# Side-chain changes in a minibinder against endosialidase

The target was a bacterial endosialidase.

Target sequence: MATVKELLRAEEDGTLSFGDYTLASKTKLDNYEFEGDLYKVKTFSEITKLEKNGMFVYESVPGSAVENFKETEKGVSFQVSAPEDVQFTLELEPESEYEVLIDGESAGKMTTNLSGKLSVSIELNPDENASVNVVKC

Starting binder sequence: QFVISFARKRYAFNRRYKRKGESDEERERKFLELARRVEEAIERGEVRNENDFNVALVEFITEQQ

Backbone model:
Amino acid sequence: MATVKELLRAEEDGTLSFGDYTLASKTKLDNYEFEGDLYKVKTFSEITKLEKNGMFVYESVPGSAVENFKETEKGVSFQVSAPEDVQFTLELEPESEYEVLIDGESAGKMTTNLSGKLSVSIELNPDENASVNVVKC
Amino acid sequence: QFVISFARKRYAFNRRYKRKGESDEERERKFLELARRVEEAIERGEVRNENDFNVALVEFITEQQ
Repeated sequence: MATVKELLRAEEDGTLSFGDYTLASKTKLDNYEFEGDLYKVKTFSEITKLEKNGMFVYESVPGSAVENFKETEKGVSFQVSAPEDVQFTLELEPESEYEVLIDGESAGKMTTNLSGKLSVSIELNPDENASVNVVKC
Repeated sequence: QFVISFARKRYAFNRRYKRKGESDEERERKFLELARRVEEAIERGEVRNENDFNVALVEFITEQQ
């Protein structure tokens, strides 16, 4: 399983990994300092959520594990694992069009809401991992 | 105007987002509340498409945590 037992860790490449959906109860890690920002993660079987400086970054239902989360020039990049199909929400630019790539293939273009949020569904089986790239058009 | 099929959304909600130990009655009550909130948000111009709905859905589910 590709879960993050530390709940949140910095990778050698400067990306973040977070989330442990195998936990039966809601578990939090607060005040994680990375590159001048403070992160908080809340994770277990029913949700995974990441905040940066008190601001929303990522949220999923059910819980997920995210590896190598990186803010790119035009969006975000990461890998996601979950015990089943997952719906996740990202914070991006408001009312903006993004292309969503799953394992390098376009899943289509989507427009963020008034608050900059984009919600994506991925079909997953146990022990599967998907690469996600979200790129501003 | 955005038109939503609550029949399809109800099915997905009851199958994909079931909480451990939750009764069918509890899920139905929660779905009806979600539907009410979404209908009001449509009237306010806050839910205008499928993405807006899915954002609202995830927020609703995670509030229950």

All structures and effects described here came from computational prediction and may not reflect real binding.

## Helices 2 and 3 and the binder's loops

The first change, L32->D, replaced a leucine in binder helix 2 that had no steady contact with the target. Scored against the target, the variant showed a predicted gain in affinity and became the parent sequence. D32 made no steady contact either, and binder Q65 stopped packing against target F44, so the contacts did not explain the gain.

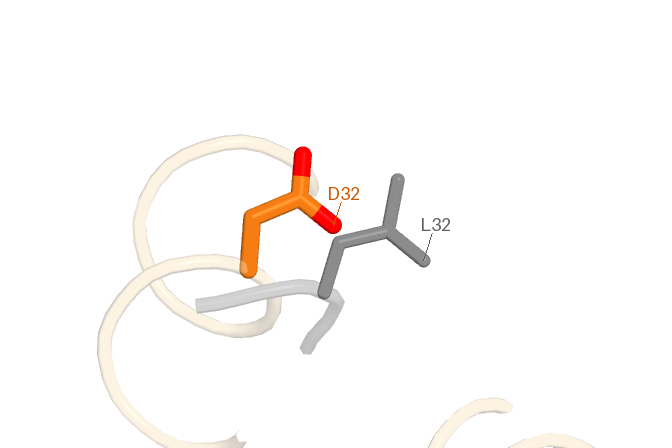
L32->D, with no target residue near enough to draw; close-ups show the old side chain in gray, the new one in orange and target residues in blue. Dashes in these pictures mark polar contacts in a single prediction; the text counts only contacts that most of the models share.

N54->E altered a helix 3 residue that rested against target Q87. When this change was made, predicted binding stayed about level, and the parent was kept. E54 hydrogen-bonded to Q87, as did binder Y17, but several contacts with target E59 and K117 disappeared. The gains and losses may have cancelled.

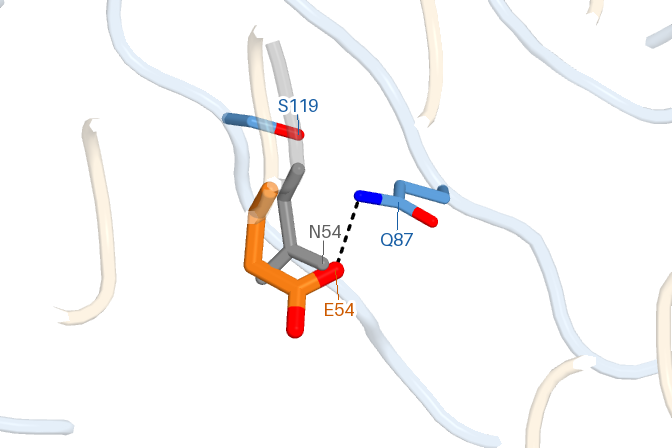
N54->E with target Q87 and S119.

V55->Q replaced a helix 3 valine that packed against target K117. The change made predicted binding much weaker and was discarded. The variant could not be placed on the target with confidence, so its contacts were unknown. A longer, polar side chain may have been unsuited to a site that favored a compact nonpolar one.

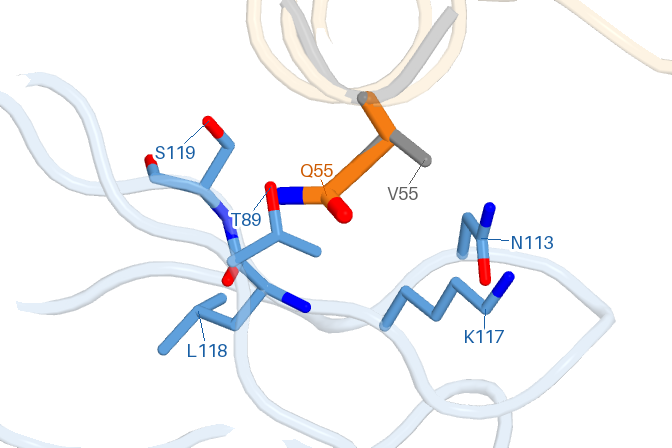
V55->Q laid onto the parent's pose, with target T89, K117 and S119.

R19->N removed a binder loop arginine that formed a salt bridge with target E46. There was reason to expect binding that was neither appreciably stronger nor weaker, and the parent stood. The shorter N19 only grazed E46, suggesting that the salt bridge had contributed little.

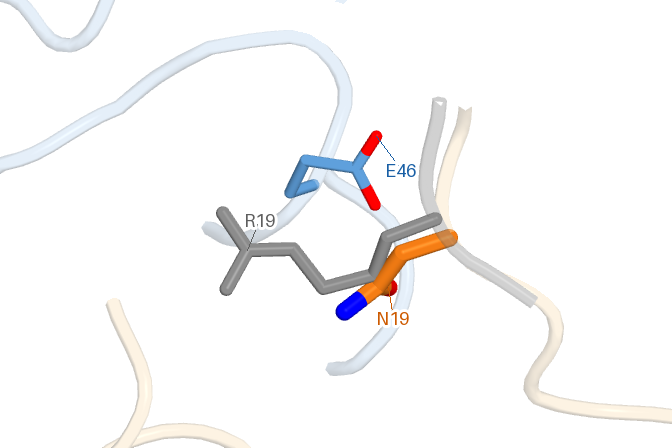
R19->N with target E46.

R19->Y exchanged the same salt-bridging arginine for an aromatic residue. Relative to the parent sequence, the variant was modelled as a roughly equivalent binder and was not adopted. Y19 lay against target E46, so this position appeared to tolerate quite different chemistries.

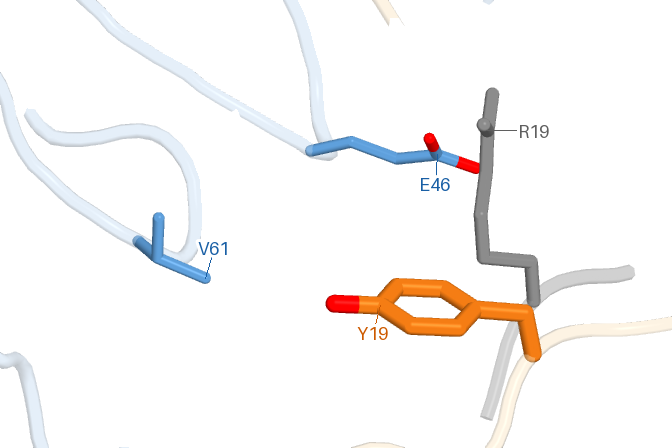
R19->Y with target E46 and V61.

Q65->K changed the binder's last residue, which brushed target K26, K42, F44 and I47. The variant showed essentially no change in computed affinity and was set aside. K65 formed a backbone hydrogen bond to K26, packed against target E46 and I47, and made a salt bridge with E46. Binder R16 also gained a hydrogen bond to target Q87, but contacts from binder N54, V58 and E59 were lost, perhaps offsetting these additions.

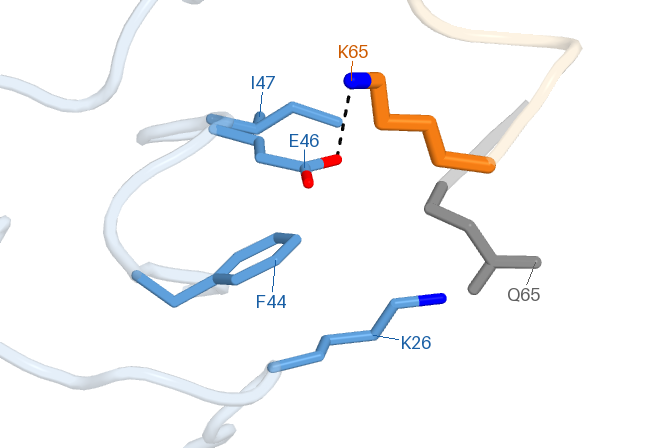
Q65->K with target K26, F44, E46 and I47.

## Helix 3 and the C-terminus

E59->L replaced a glutamate in binder helix 3 that formed a salt bridge with target K117. With this change, predicted binding went down, and the glutamate was retained. L59 made only marginal contact with the target's own E59, while binder N54 and V58 lost packing against target Q87 and E59, respectively. Earlier variants had lost the salt bridge without penalty, so the likelier problem was a nonpolar side chain in charged surroundings.

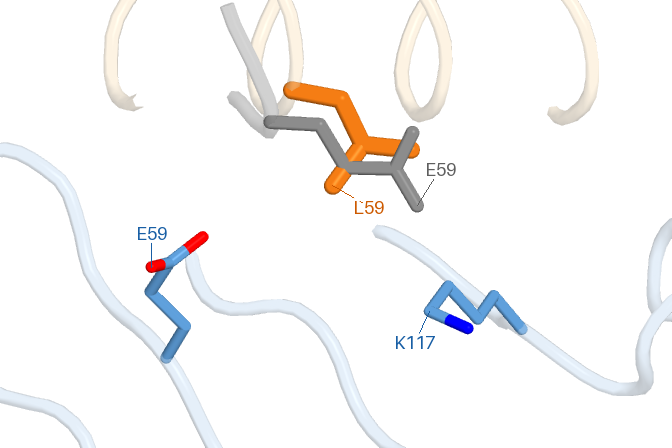
Binder E59->L with target E59 and K117.

N51->Y altered a helix 3 asparagine that hydrogen-bonded to the backbone of target T111, K117 and S119 and packed against M110 and L118. The change made modelled binding far weaker and was dropped. No reliable bound arrangement emerged. A small amide can both donate and accept hydrogen bonds, and the bulky ring probably could not reproduce that fit to the target backbone.

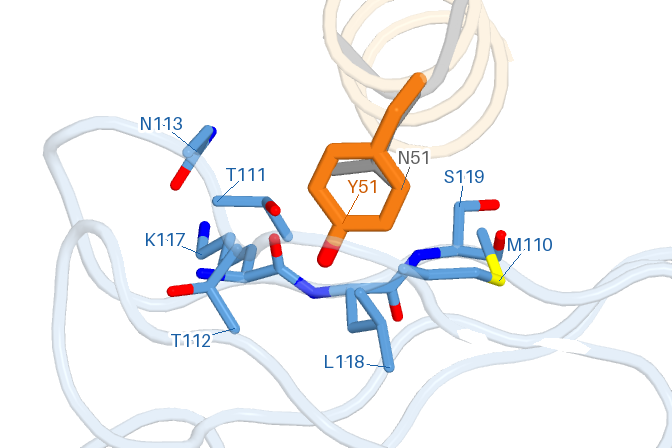
N51->Y laid onto the parent's pose, with target M110, T111, K117, L118 and S119.

Q65->H again replaced the terminal glutamine, which lay loosely beside target K26, K42, F44 and I47. There was reason to expect stronger binding, and this variant became the parent sequence. H65 made a backbone hydrogen bond to K26 and packed against target F44, E46 and I47, although binder R19 lost its salt bridge. Lysine had made similar contacts but missed F44, so a ring lying against that phenylalanine may have made the difference.

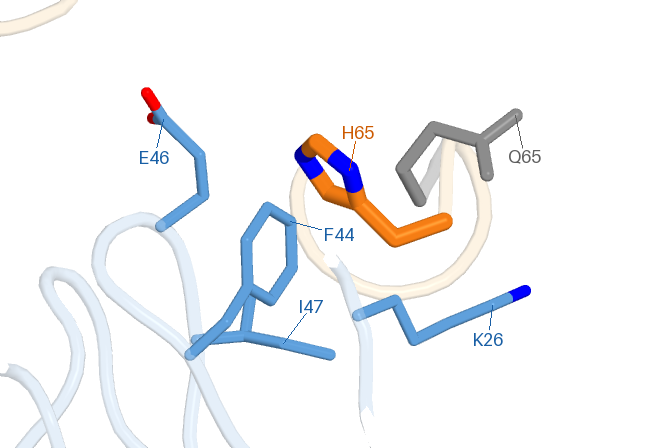
Q65->H with target K26, F44, E46 and I47.

E59->R reversed the charge of binder E59, which now only grazed target E59 and K117. Relative to the parent sequence, the variant was a poorer predicted binder and was rejected. R59 hardly reached target E59. Binder D52 gained a hydrogen bond to target N113, while binder R48 lost its salt bridge with target E95. A long, positive side chain near K117 may have been unfavorable.

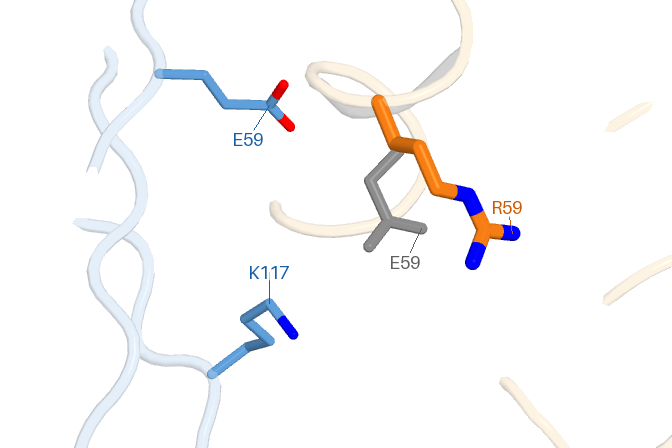
Binder E59->R with target E59 and K117.

N54->I placed a branched, nonpolar residue where the binder's asparagine packed against target Q87. The variant showed a large loss in predicted affinity and was not kept. I54 still touched Q87, and binder D52 gained contact with target N113, but binder V55 lost target T89 and binder V58 lost target E59 and Q87. Since glutamate had been tolerated, the site probably needed a polar group, or could not accommodate branching close to the backbone.

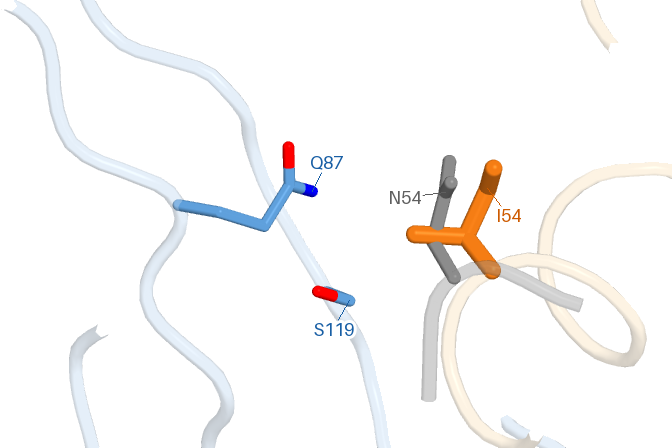
N54->I with target Q87 and S119.

## The loop facing target V61

Y17->H changed a binder loop tyrosine that packed against target V61. When histidine was introduced, predicted binding stayed roughly where it was, and tyrosine was retained. H17 lightly touched target V61 and Q87, and binder R19 recovered its salt bridge with target E46. The smaller ring was apparently an adequate substitute.

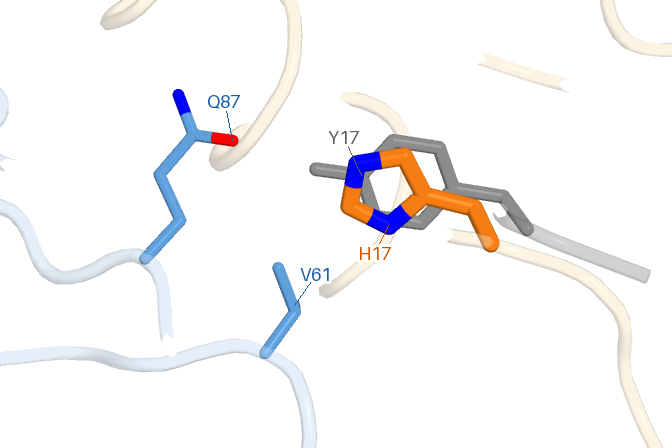
Y17->H with target V61 and Q87.

Y17->E put an acidic residue in place of the same ring against target V61. The change made predicted binding weaker and was discarded. E17 scarcely contacted V61, but the same had been true of histidine, so lost packing alone did not account for the result. A negative charge may have been poorly suited to the nonpolar valine and the acidic target residues in this region.

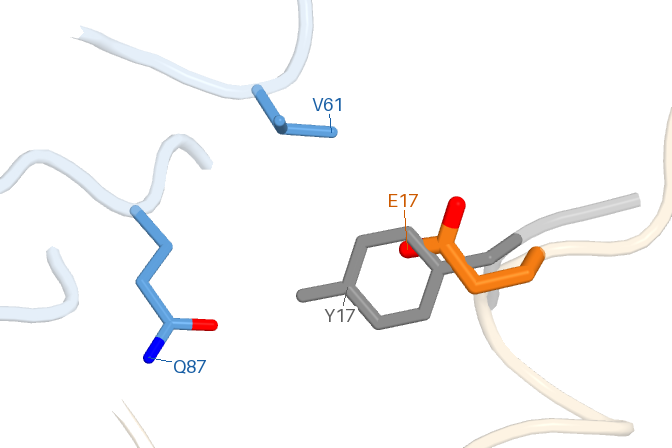
Y17->E with target V61 and Q87.

## Helix 3 against the target's strands

N51->V replaced the binder asparagine that bonded to the backbone of target T111, K117 and S119 and packed against L118. There was reason to expect much weaker binding, and the parent stood. V51 packed against target M110 and L118, and binder V55 added contacts with L118 and S119, but the hydrogen bonds were gone. Together with the tyrosine variant, this suggested that the amide's bonds mattered more than nonpolar packing.

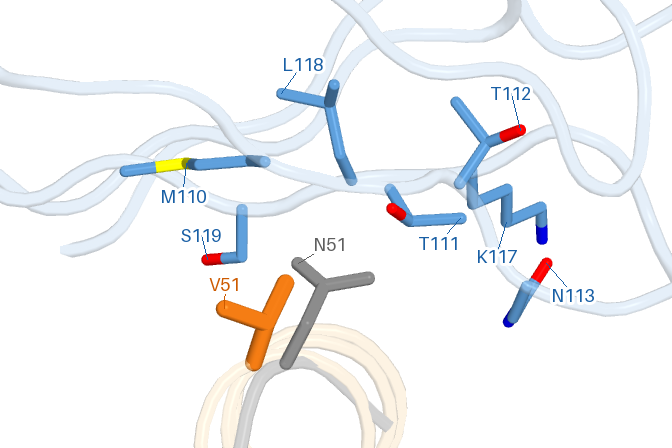
N51->V with target M110, T111, K117, L118 and S119.

V55->T exchanged a methyl group for a hydroxyl on the binder valine, which now packed against target T89 and K117. Relative to the parent sequence, the variant was modelled as a far poorer binder and was dropped. T55 kept the K117 contact but lost T89. Threonine and valine are close in shape, so polarity was the likely cause, consistent with the glutamine result.

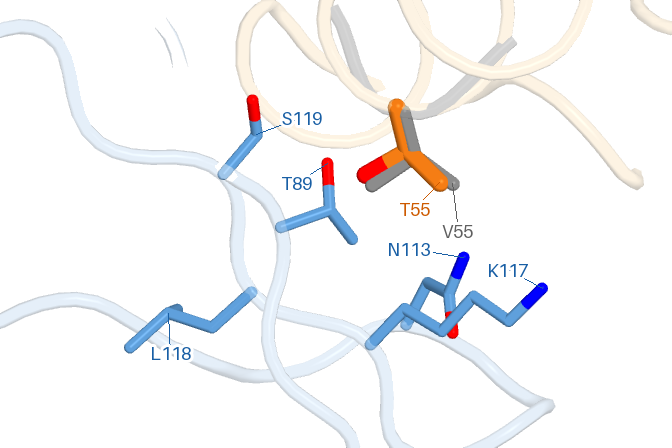
V55->T with target T89, K117 and S119.

T62->V made the opposite exchange at a helix 3 threonine that packed against target I47 and E59 and hydrogen-bonded to the latter. The variant showed a gain in computed affinity and became the parent sequence. V62 kept both packing contacts without the hydrogen bond. A methyl group beside I47 was probably worth more than the hydroxyl, which must shed water to enter an interface.

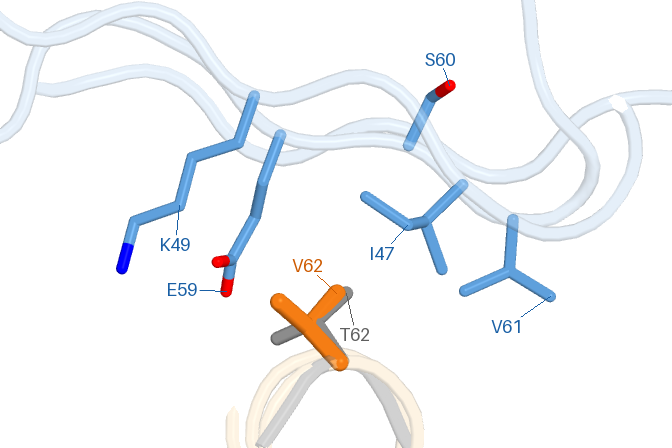
T62->V with target I47, K49 and E59.

## Helix 1 and the edges of the interface

R16->W replaced an arginine in binder helix 1 that hydrogen-bonded to the backbone of target D85. With this change, predicted binding went up, and the variant was carried forward as the parent. W16 packed against target V61, P62, D85, V86 and Q87. Binder V58 also gained contact with V61, and binder H65 a hydrogen bond to target E46. The broad indole ring likely covered this partly nonpolar patch better than a flexible, charged chain had.

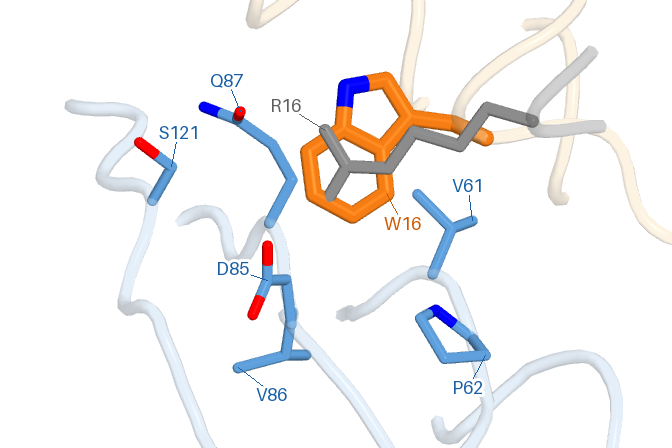
R16->W, with the earlier binder laid onto the variant's pose, beside target V61, P62, D85, V86 and Q87.

E59->Q neutralized binder E59, which was in slight contact with target E59 and K117. The change made predicted binding little different and was not adopted. Q59 formed a backbone hydrogen bond with target E59, while binder R19 lost its packing against target E46. Alongside the leucine and arginine variants, this implied that the position favored a mid-sized polar residue but did not require a negative charge.

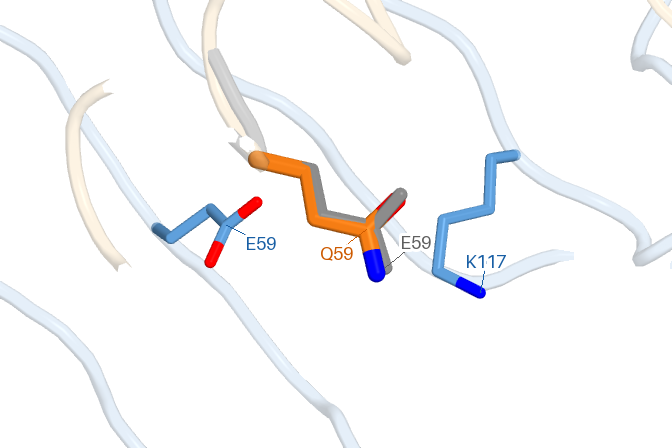
Binder E59->Q with target E59 and K117.

R19->M replaced the binder's loop arginine, which now packed against target E46. There was reason to expect neither a real gain nor a loss in binding, and the parent was kept. M19 had no steady target contact, and binder H65 lost its hydrogen bond to E46. As with asparagine and tyrosine, the side chain here seemed to matter little.

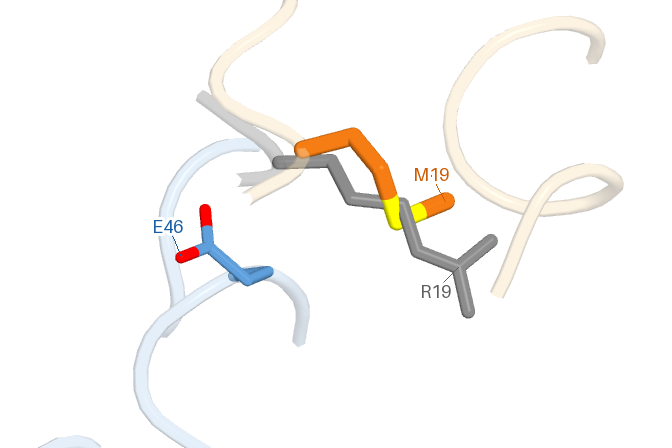
R19->M with target E46.

## The complete interface

The best design carried L32->D + Q65->H + T62->V + R16->W. It was predicted to bind far better than the starting design, and its interface was modelled with confidence.

Final binder sequence: QFVISFARKRYAFNRWYKRKGESDEERERKFDELARRVEEAIERGEVRNENDFNVALVEFIVEQH

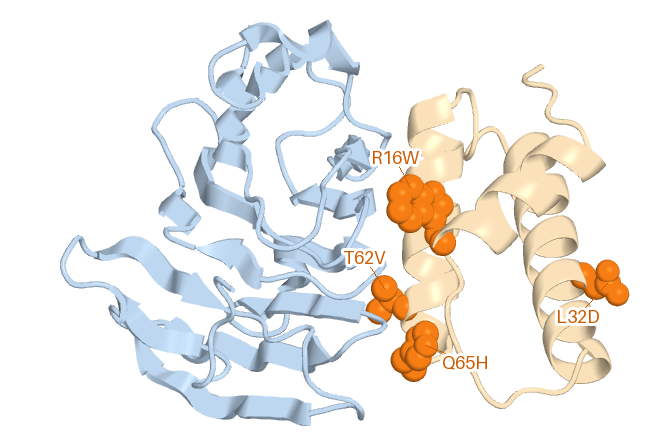
The final complex, with the target in pale blue, the binder in pale orange and side chains differing from the start as orange spheres.

The predictions favored an interface anchored by binder helix 3. They called for asparagine at position 51, bonded to the backbone of target T111, K117 and S119, and for compact nonpolar valines at 55, against target T89 and K117, and at 62, against target I47 and E59. Position 54 preferred a polar residue beside target Q87, and position 59 accepted glutamate or glutamine.

Around this helix, the predictions favored rings: tryptophan at binder position 16 over target V61, P62 and D85 to Q87, tyrosine or histidine at 17 near target V61, and histidine at 65 against target F44, E46 and I47. Position 19 was permissive, and aspartate was preferred to leucine at 32 for reasons the contacts left unclear. The changes to avoid, by these predictions, were replacing N51, adding polarity at 55, or introducing isoleucine at 54, leucine or arginine at 59, or glutamate at 17.